The target is the phosphohistidine phosphatase SixA from Sandaracinus amylolyticus.

Target sequence: MPILVVRHGEAMAAHGNDEERVLSLRGRDEARAIASALSLRGMVPAMMIASPLVRAVQTAELLAQGLGYAGLISVDRAFEPHGDALRAEHLLTSVPGLVVAVSHEPFVRVITARLTGQASVKSFRTAECALIDGGRVVLRLDPDTA

Starting minibinder: MTKDDLSRWADGLGDPDQEVAALIDRKTGRVITVSYSRSTAEQYAEATGAKDAEIRIVRIAELLR

Computed backbone of the complex, before any changes:
Amino acid sequence: MPILVVRHGEAMAAHGNDEERVLSLRGRDEARAIASALSLRGMVPAMMIASPLVRAVQTAELLAQGLGYAGLISVDRAFEPHGDALRAEHLLTSVPGLVVAVSHEPFVRVITARLTGQASVKSFRTAECALIDGGRVVLRLDPDTA
Amino acid sequence: MTKDDLSRWADGLGDPDQEVAALIDRKTGRVITVSYSRSTAEQYAEATGAKDAEIRIVRIAELLR
Repeated sequence: MPILVVRHGEAMAAHGNDEERVLSLRGRDEARAIASALSLRGMVPAMMIASPLVRAVQTAELLAQGLGYAGLISVDRAFEPHGDALRAEHLLTSVPGLVVAVSHEPFVRVITARLTGQASVKSFRTAECALIDGGRVVLRLDPDTA
Repeated sequence: MTKDDLSRWADGLGDPDQEVAALIDRKTGRVITVSYSRSTAEQYAEATGAKDAEIRIVRIAELLR
């Protein structure tokens, strides 16, 4: 069952509550660029899940728009920056189809390592995604290579 | 979210008449978060335990006033 792990787009600097940091204009362009690249590759999500932090939800909604995904965007605290990898793995492996998860550093590396058994996973750029299939990272895309 | 947060969320939308889903704390009237769709706001409220919240579909310009 394929899983796409996405780091949220670039966010504005904190000026109070980190949870409410929104995407910068560049971060929105990054999310749209990744959505376009995924769409060209024929990616059709069966499910989307996002961290509750505003920047992750914004990224997920922009991905949904670009991918033509009309289903529910689930929100779960397991995908927060220091979230629950056991719960996240359970959520991601219980879906028969492509699951898109929008999260943060360091969690995107933590969950990718867990899903693949890799000891070390390269850090993600903002909006970078990794497609995991058959327990392996089969594709990594970032907005610069899209 | 503060007025600055809302303004920054709205940056780049280009349409002040763009409708958004605002999750609003009933006790304080504070905008907790904004999303493009009602269903996303509902999922946010469930995941975060915002039980005393209202979802209002409004034009983004009205939130920025």

Every structure and binding outcome here comes from computation, and none has been measured.

## Round 1: G12Q, Q43Y, T48W

For the G12Q, Q43Y, T48W variant, we'd expect much weaker binding than for the starting design, our first template. The binder's Gln43 originally rests against target Leu72, Ser74 and Val75, while its Gly12 and Thr48 only graze the surface. All three replacements are larger, so crowding is plausible, but there is no reliable pose to check. We keep the template.

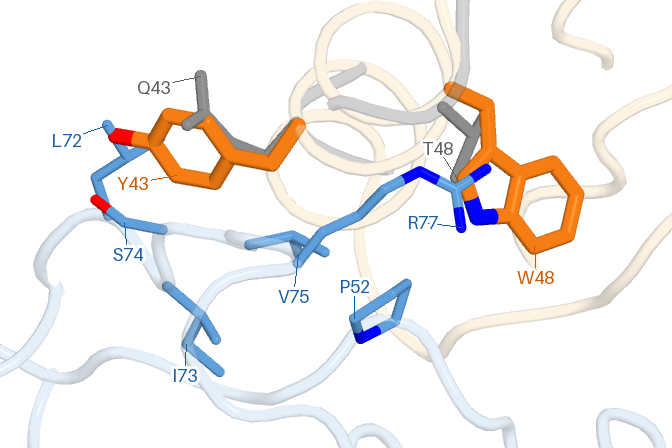
Q43Y and T48W are laid onto the earlier pose near target Pro52, Leu72, Val75 and Arg77, with old side chains gray, new ones orange and target residues blue. The close-ups each come from a single predicted structure, whose polar contacts are dashed; the text counts only contacts that most of the models share.

## Round 2: G12D, Y36F, S37K

After G12D, Y36F and S37K, the binder is predicted to bind tighter. Where glycine offered almost nothing, binder Asp12 packs against target Leu25 and Arg28 and forms salt bridges with Arg28 and Arg32, despite the like charge of nearby Asp29.

Binder Phe36 keeps the tyrosine's packing and backbone hydrogen bond with target Glu61, and adds Leu62 and Gln65. Binder Lys37 trades the serine's backbone bond to Glu61 for a hydrogen bond to the backbone of target Ala70. Both charge pairing and broader packing may help. This becomes the template.

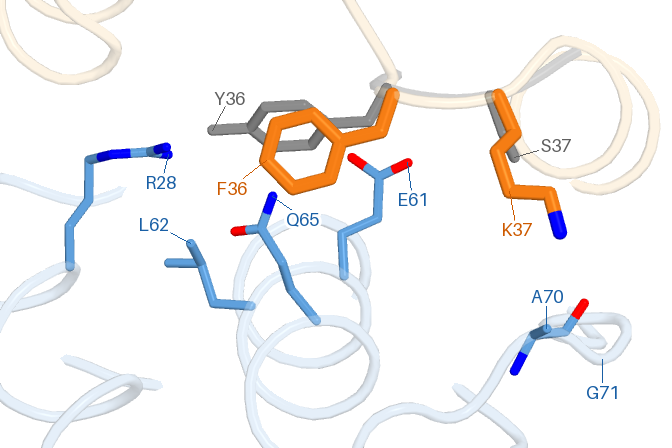
Y36F and S37K are shown with target Glu61, Leu62, Gln65 and Ala70.

## Round 3: D12E, F36W, T40M

Once D12E, F36W and T40M are introduced, the predicted interaction weakens sharply, and no dependable pose emerges. Glutamate preserves the charge of binder Asp12 but lengthens its reach. Binder Phe36 and Thr40 both lie against target Glu61, where bulkier replacements may not fit. The template stays.

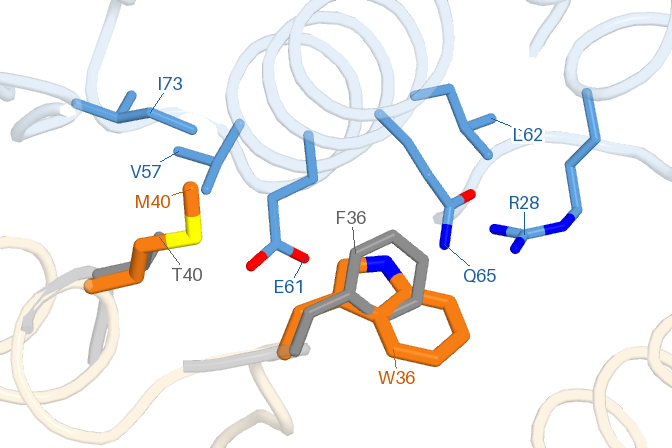
F36W and T40M are overlaid on the earlier pose around target Val57, Glu61 and Leu62.

## Round 4: R8V, T33L, A47Y

R8V, T33L and A47Y make the binder a poorer partner in the prediction. Binder Val8 retains the arginine's packing on target Met12 and Leu25 and adds Ser24. Binder Leu33 settles onto target Val54, and Tyr47 extends from target Val75 to Asp76 and Arg77. However, binder Gln43 loses its hold on target Ser74 and Val75, perhaps displaced by the tyrosine one helical turn away. We carry none of these forward.

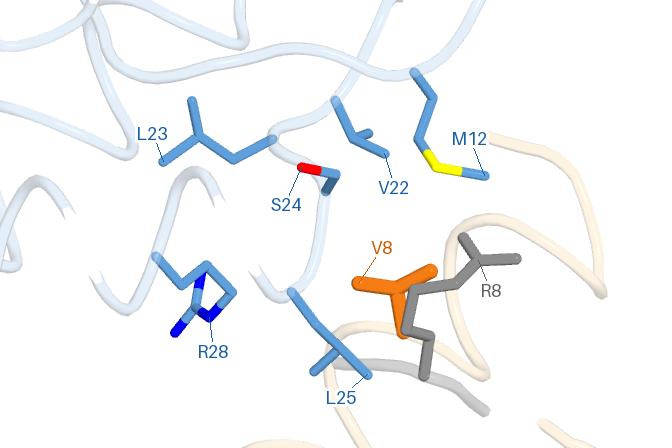
R8V is shown beside target Met12, Ser24 and Leu25.

## Round 5: D12T, R30Y, A47L

Our prediction for D12T, R30Y and A47L is that binding is far down. No trustworthy pose results. Neutral side chains cannot maintain the salt bridges from binder Asp12 to target Arg28 and Arg32, or from binder Arg30 to target Glu20, which may explain the drop. Leucine also adds bulk beside target Val75. The template stands.

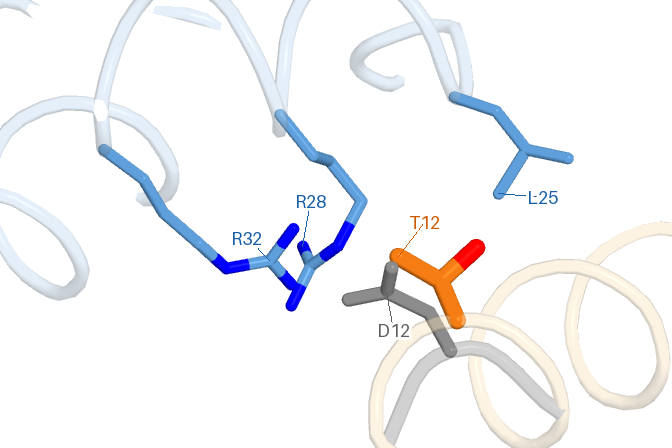
D12T is placed on the earlier pose near target Leu25, Arg28 and Arg32.

## Round 6: W9D, I32H, Q43L, A47D

With W9D, I32H, Q43L and A47D, we'd expect binding far below the template's. The binder adopts a different pose, with its His32 making a backbone-to-backbone hydrogen bond to target Val75. Binder positions 43 and 47, which used to cover that valine, have no stable contact, and neither does Asp9. A charged aspartate may be a poor neighbor for valine. We discard the variant.

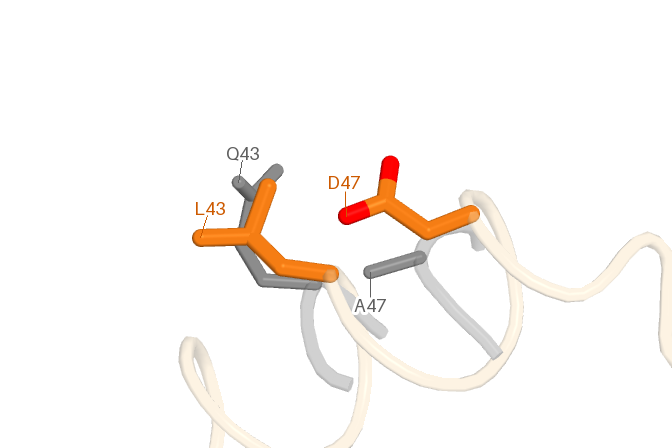
Q43L and A47D are shown with the old binder laid onto the new pose, and no target residue close enough to draw.

## Round 7: T2L, R8I, W9F, L13P

After T2L, R8I, W9F and L13P, the binder is expected to bind much more loosely, and its placement is uncertain. Of the binder residues replaced, only Arg8 had substantial contacts, with target Met12 and Leu25. Proline lacks a backbone amide hydrogen and could distort the first helix right beside binder Asp12. The template is unchanged.

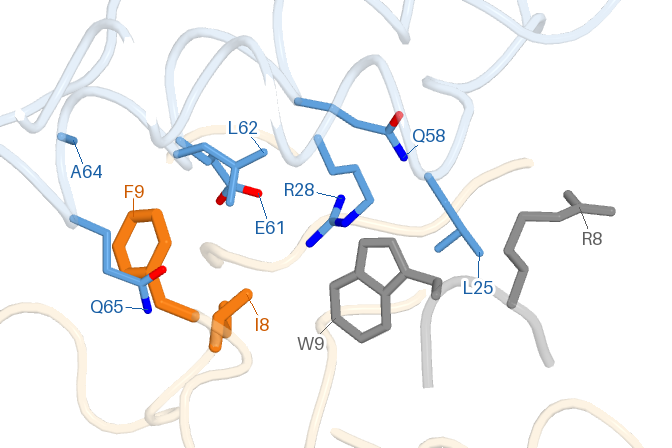
W9F and R8I are superimposed on the earlier pose near target Leu25, Arg28 and Gln58.

## Round 8: Y44N, A47L, T48S

With Y44N, A47L and T48S in place, the modelled interaction weakens greatly, leaving no convincing pose. The ring of binder Tyr44 covers target Pro52 and Val54, a nonpolar patch that a small, polar asparagine probably suits poorly. Leucine again enlarges binder position 47, while Thr48 had little contact to lose. We keep the template.

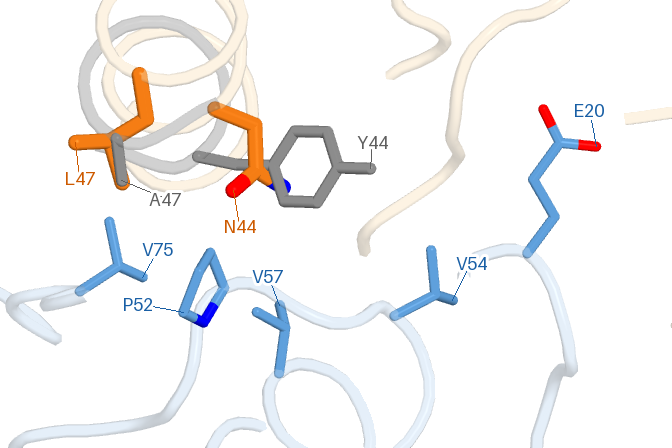
Y44N and A47L are shown near target Pro52, Val54 and Val75.

## Round 9: R8A, K37R, A47P

R8A, K37R and A47P are predicted to make the binder bind far worse. Binder Ala8 gives up target Met12 and only brushes Leu25. Binder Arg37 exchanges the bond to target Ala70 for bonds to Glu61 and Gly71. Binder Pro47 keeps alanine's contacts but may strain the second helix, where Gln43 loses target Leu72 and its bond to Val75, and Tyr44 loses target Pro52. The template stays.

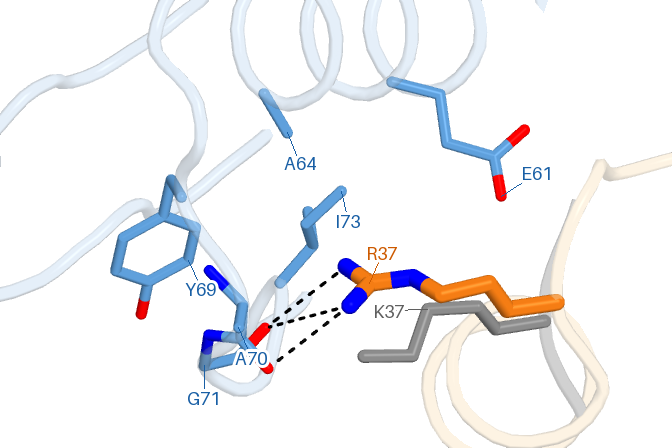
K37R is shown with target Glu61, Ala70 and Gly71.

## Round 10: D5E, T40V, Y44F

The computed call for D5E, T40V and Y44F is a steep fall in binding. Yet binder Glu5 still packs on target Val22, Val40 adds target Ile73 to Glu61, and Phe44 adds target Val57 to Pro52 and Val54. Two hydroxyls are gone, but the contacts don't explain the result. We set the variant aside.

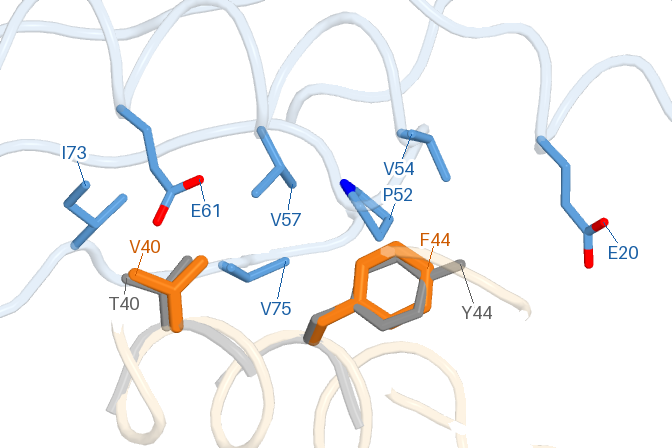
Y44F and T40V are shown among target Pro52, Val54, Val57, Glu61 and Ile73.

## Round 11: M1G, R8Q, Y44F

For the M1G, R8Q, Y44F variant, we'd expect much weaker binding than the template's. Binder Gly1 cannot reach target Val22 as methionine did. Binder Gln8 swaps packing on target Met12 and Leu25 for a hydrogen bond to Arg28, and Phe44 holds target Val54 but not Pro52. The new polar contact apparently fails to repay the lost nonpolar ones. The template remains.

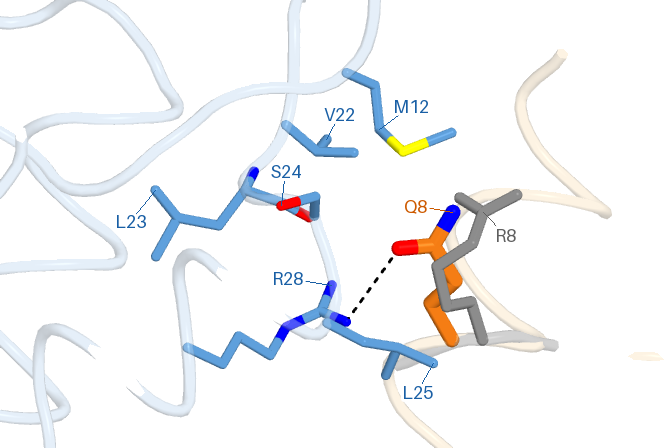
R8Q is shown with target Met12, Leu25 and Arg28.

## Round 12: K37S, T40V, Y44F

After K37S, T40V and Y44F, the modelled binder holds on far more loosely. Binder Ser37 loses the lysine's bond to target Ala70, and Val40 now only skims target Glu61. Binder Phe44 retains target Pro52 and Val54. Y44F recurs in these setbacks, so the tyrosine's hydroxyl may matter, though the mutation never appears alone. We keep the template.

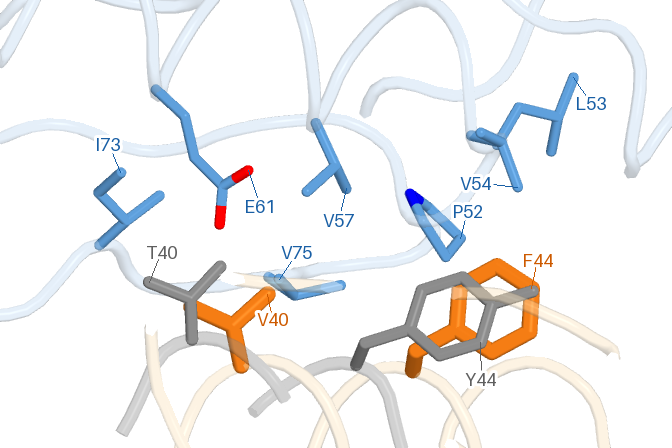
Y44F and T40V are shown near target Pro52, Val54 and Glu61.

## Round 13: R8V, D12G, D25E

Once R8V, D12G and D25E are introduced, the predicted interaction weakens substantially. Binder Gly12 makes a backbone hydrogen bond to target Arg32, but the aspartate's salt bridges and packing disappear, which seems the likeliest cause. Binder Val8 packs only on target Leu25, and binder position 25 has no lasting contact before or after. The template holds.

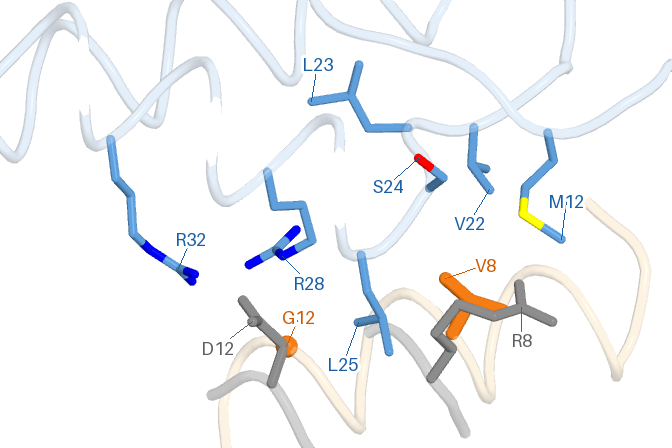
D12G and R8V are shown with target Leu25, Arg28 and Arg32.

## Round 14: R30K, V34S, Y44F, A47I

In the model, R30K, V34S, Y44F and A47I make binding much worse, with no credible pose. Lysine keeps the charge of binder Arg30 but may pair differently with target Glu20. Serine could destabilize the binder's strand at position 34, isoleucine may crowd target Val75, and binder Tyr44 again loses its hydroxyl. We cannot separate these effects, and the template stays.

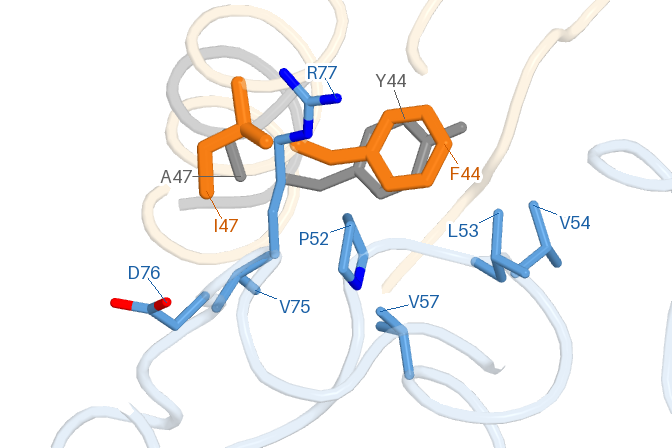
Y44F and A47I are shown near target Pro52, Val54, Val75 and Arg77.

## Round 15: D12Q, K37V, Y44R, T48N

For D12Q, K37V, Y44R and T48N, the forecast is that binding is sharply down. The pose is unresolved, so we reason from the template. Glutamine removes the charge facing target Arg28 and Arg32, valine cannot reproduce lysine's side-chain bond to target Ala70, and arginine brings charge to target Pro52 and Val54. None is retained.

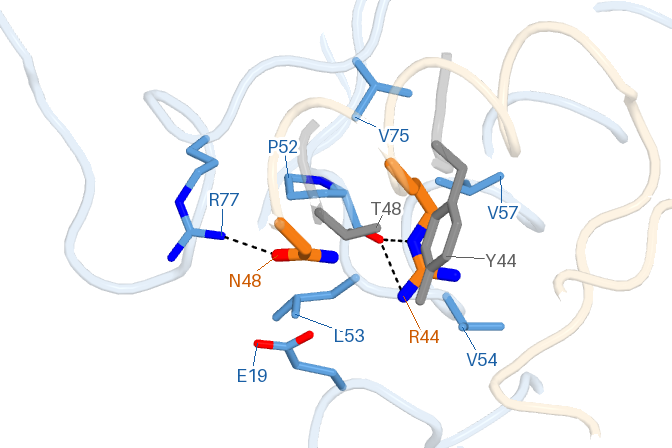
Y44R and T48N are shown near target Pro52, Val54 and Arg77.

## Round 16: D12H, F36G, A47K

From the D12H, F36G, A47K variant, we'd expect far weaker binding than the template offers. Again there is no reliable pose. The binder loses its acid at position 12 and the ring that covers target Glu61, Leu62 and Gln65, while its Lys47 could be repelled by target Arg77. We keep the template.

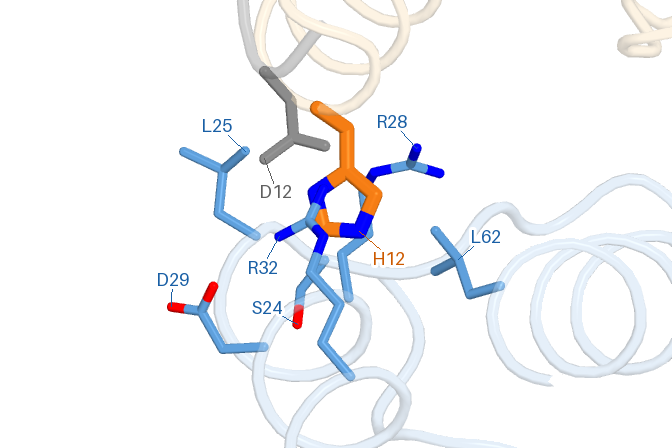
D12H is laid onto the earlier pose beside target Leu25, Arg28 and Arg32.

## Round 17: R8V, W9F, S35Y, T48V

After R8V, W9F, S35Y and T48V, the binder is expected to bind tighter. Binder Ser35 hardly reached target Glu61, whereas Tyr35 lies across Val57, Gln58 and Glu61. Binder Phe9 packs on target Arg28, which tryptophan only grazed, and Val8 covers target Met12, Ser24 and Leu25. Binder Val48 remains marginal, and Gln43 loses target Ser74 and its bond to Val75.

The added packing plausibly drives the gain, but no single mutation can claim it. R8V and W9F also appeared in rejected variants, so their company matters. This becomes the template.

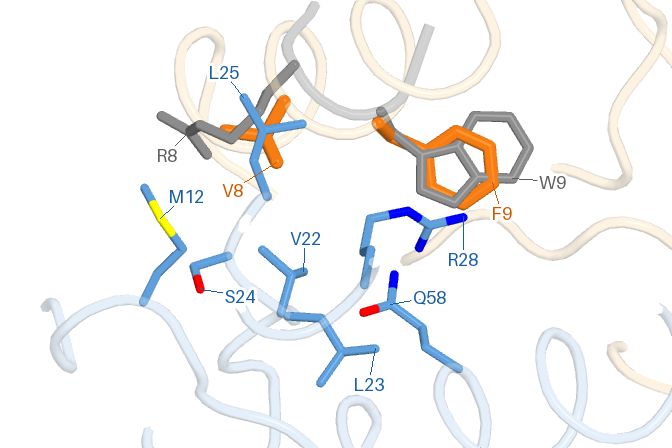
R8V and W9F are shown with target Met12, Ser24, Leu25 and Arg28.

## Round 18: D12A, F36M, K37A

Once D12A, F36M and K37A are introduced, the computed interaction weakens. Binder Ala12 still packs on target Arg28 but loses Leu25 and the salt bridges. Binder Met36 loses target Leu62, and Ala37 loses target Ala70. The backbone bonds to target Glu61 survive, suggesting that these side chains contribute something the backbone cannot. The template stays.

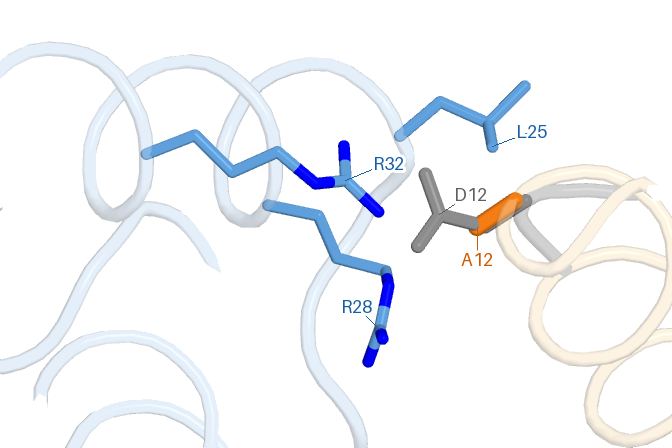
D12A is shown with target Leu25, Arg28 and Arg32.

## What the target wants

The best design comes from round 17 and combines the mutations of rounds 2 and 17. It has a confidently modelled interface and is predicted to bind far better than the start.

Final minibinder: MTKDDLSVFADDLGDPDQEVAALIDRKTGRVITVYFKRSTAEQYAEAVGAKDAEIRIVRIAELLR

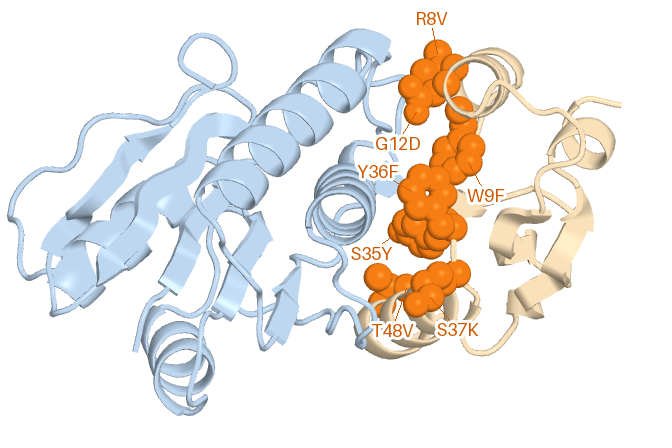
The final complex is shown with the target pale blue, the binder pale orange and the side chains that differ from the start as orange spheres.

The predictions favor aspartate at binder position 12, facing target Arg28 and Arg32, and retaining binder Arg30 opposite target Glu20. Nearby, they favor nonpolar packing from binder Val8 on target Met12 and Leu25, and from binder Phe9 on target Arg28.

Around target Glu61, they favor aromatic rings at binder positions 35 and 36, lysine at 37 to reach the backbone of target Ala70, and threonine at 40 to hydrogen-bond with Glu61 itself. On the binder's second helix, they favor Tyr44 over target Pro52 and Val54, with Gln43 and a small Ala47 against target Val75.

They argue against removing the salt bridges, replacing binder Tyr44, adding bulk or charge at position 47, and putting proline in the helices. Because the mutations always came in groups, each of these preferences is an inference.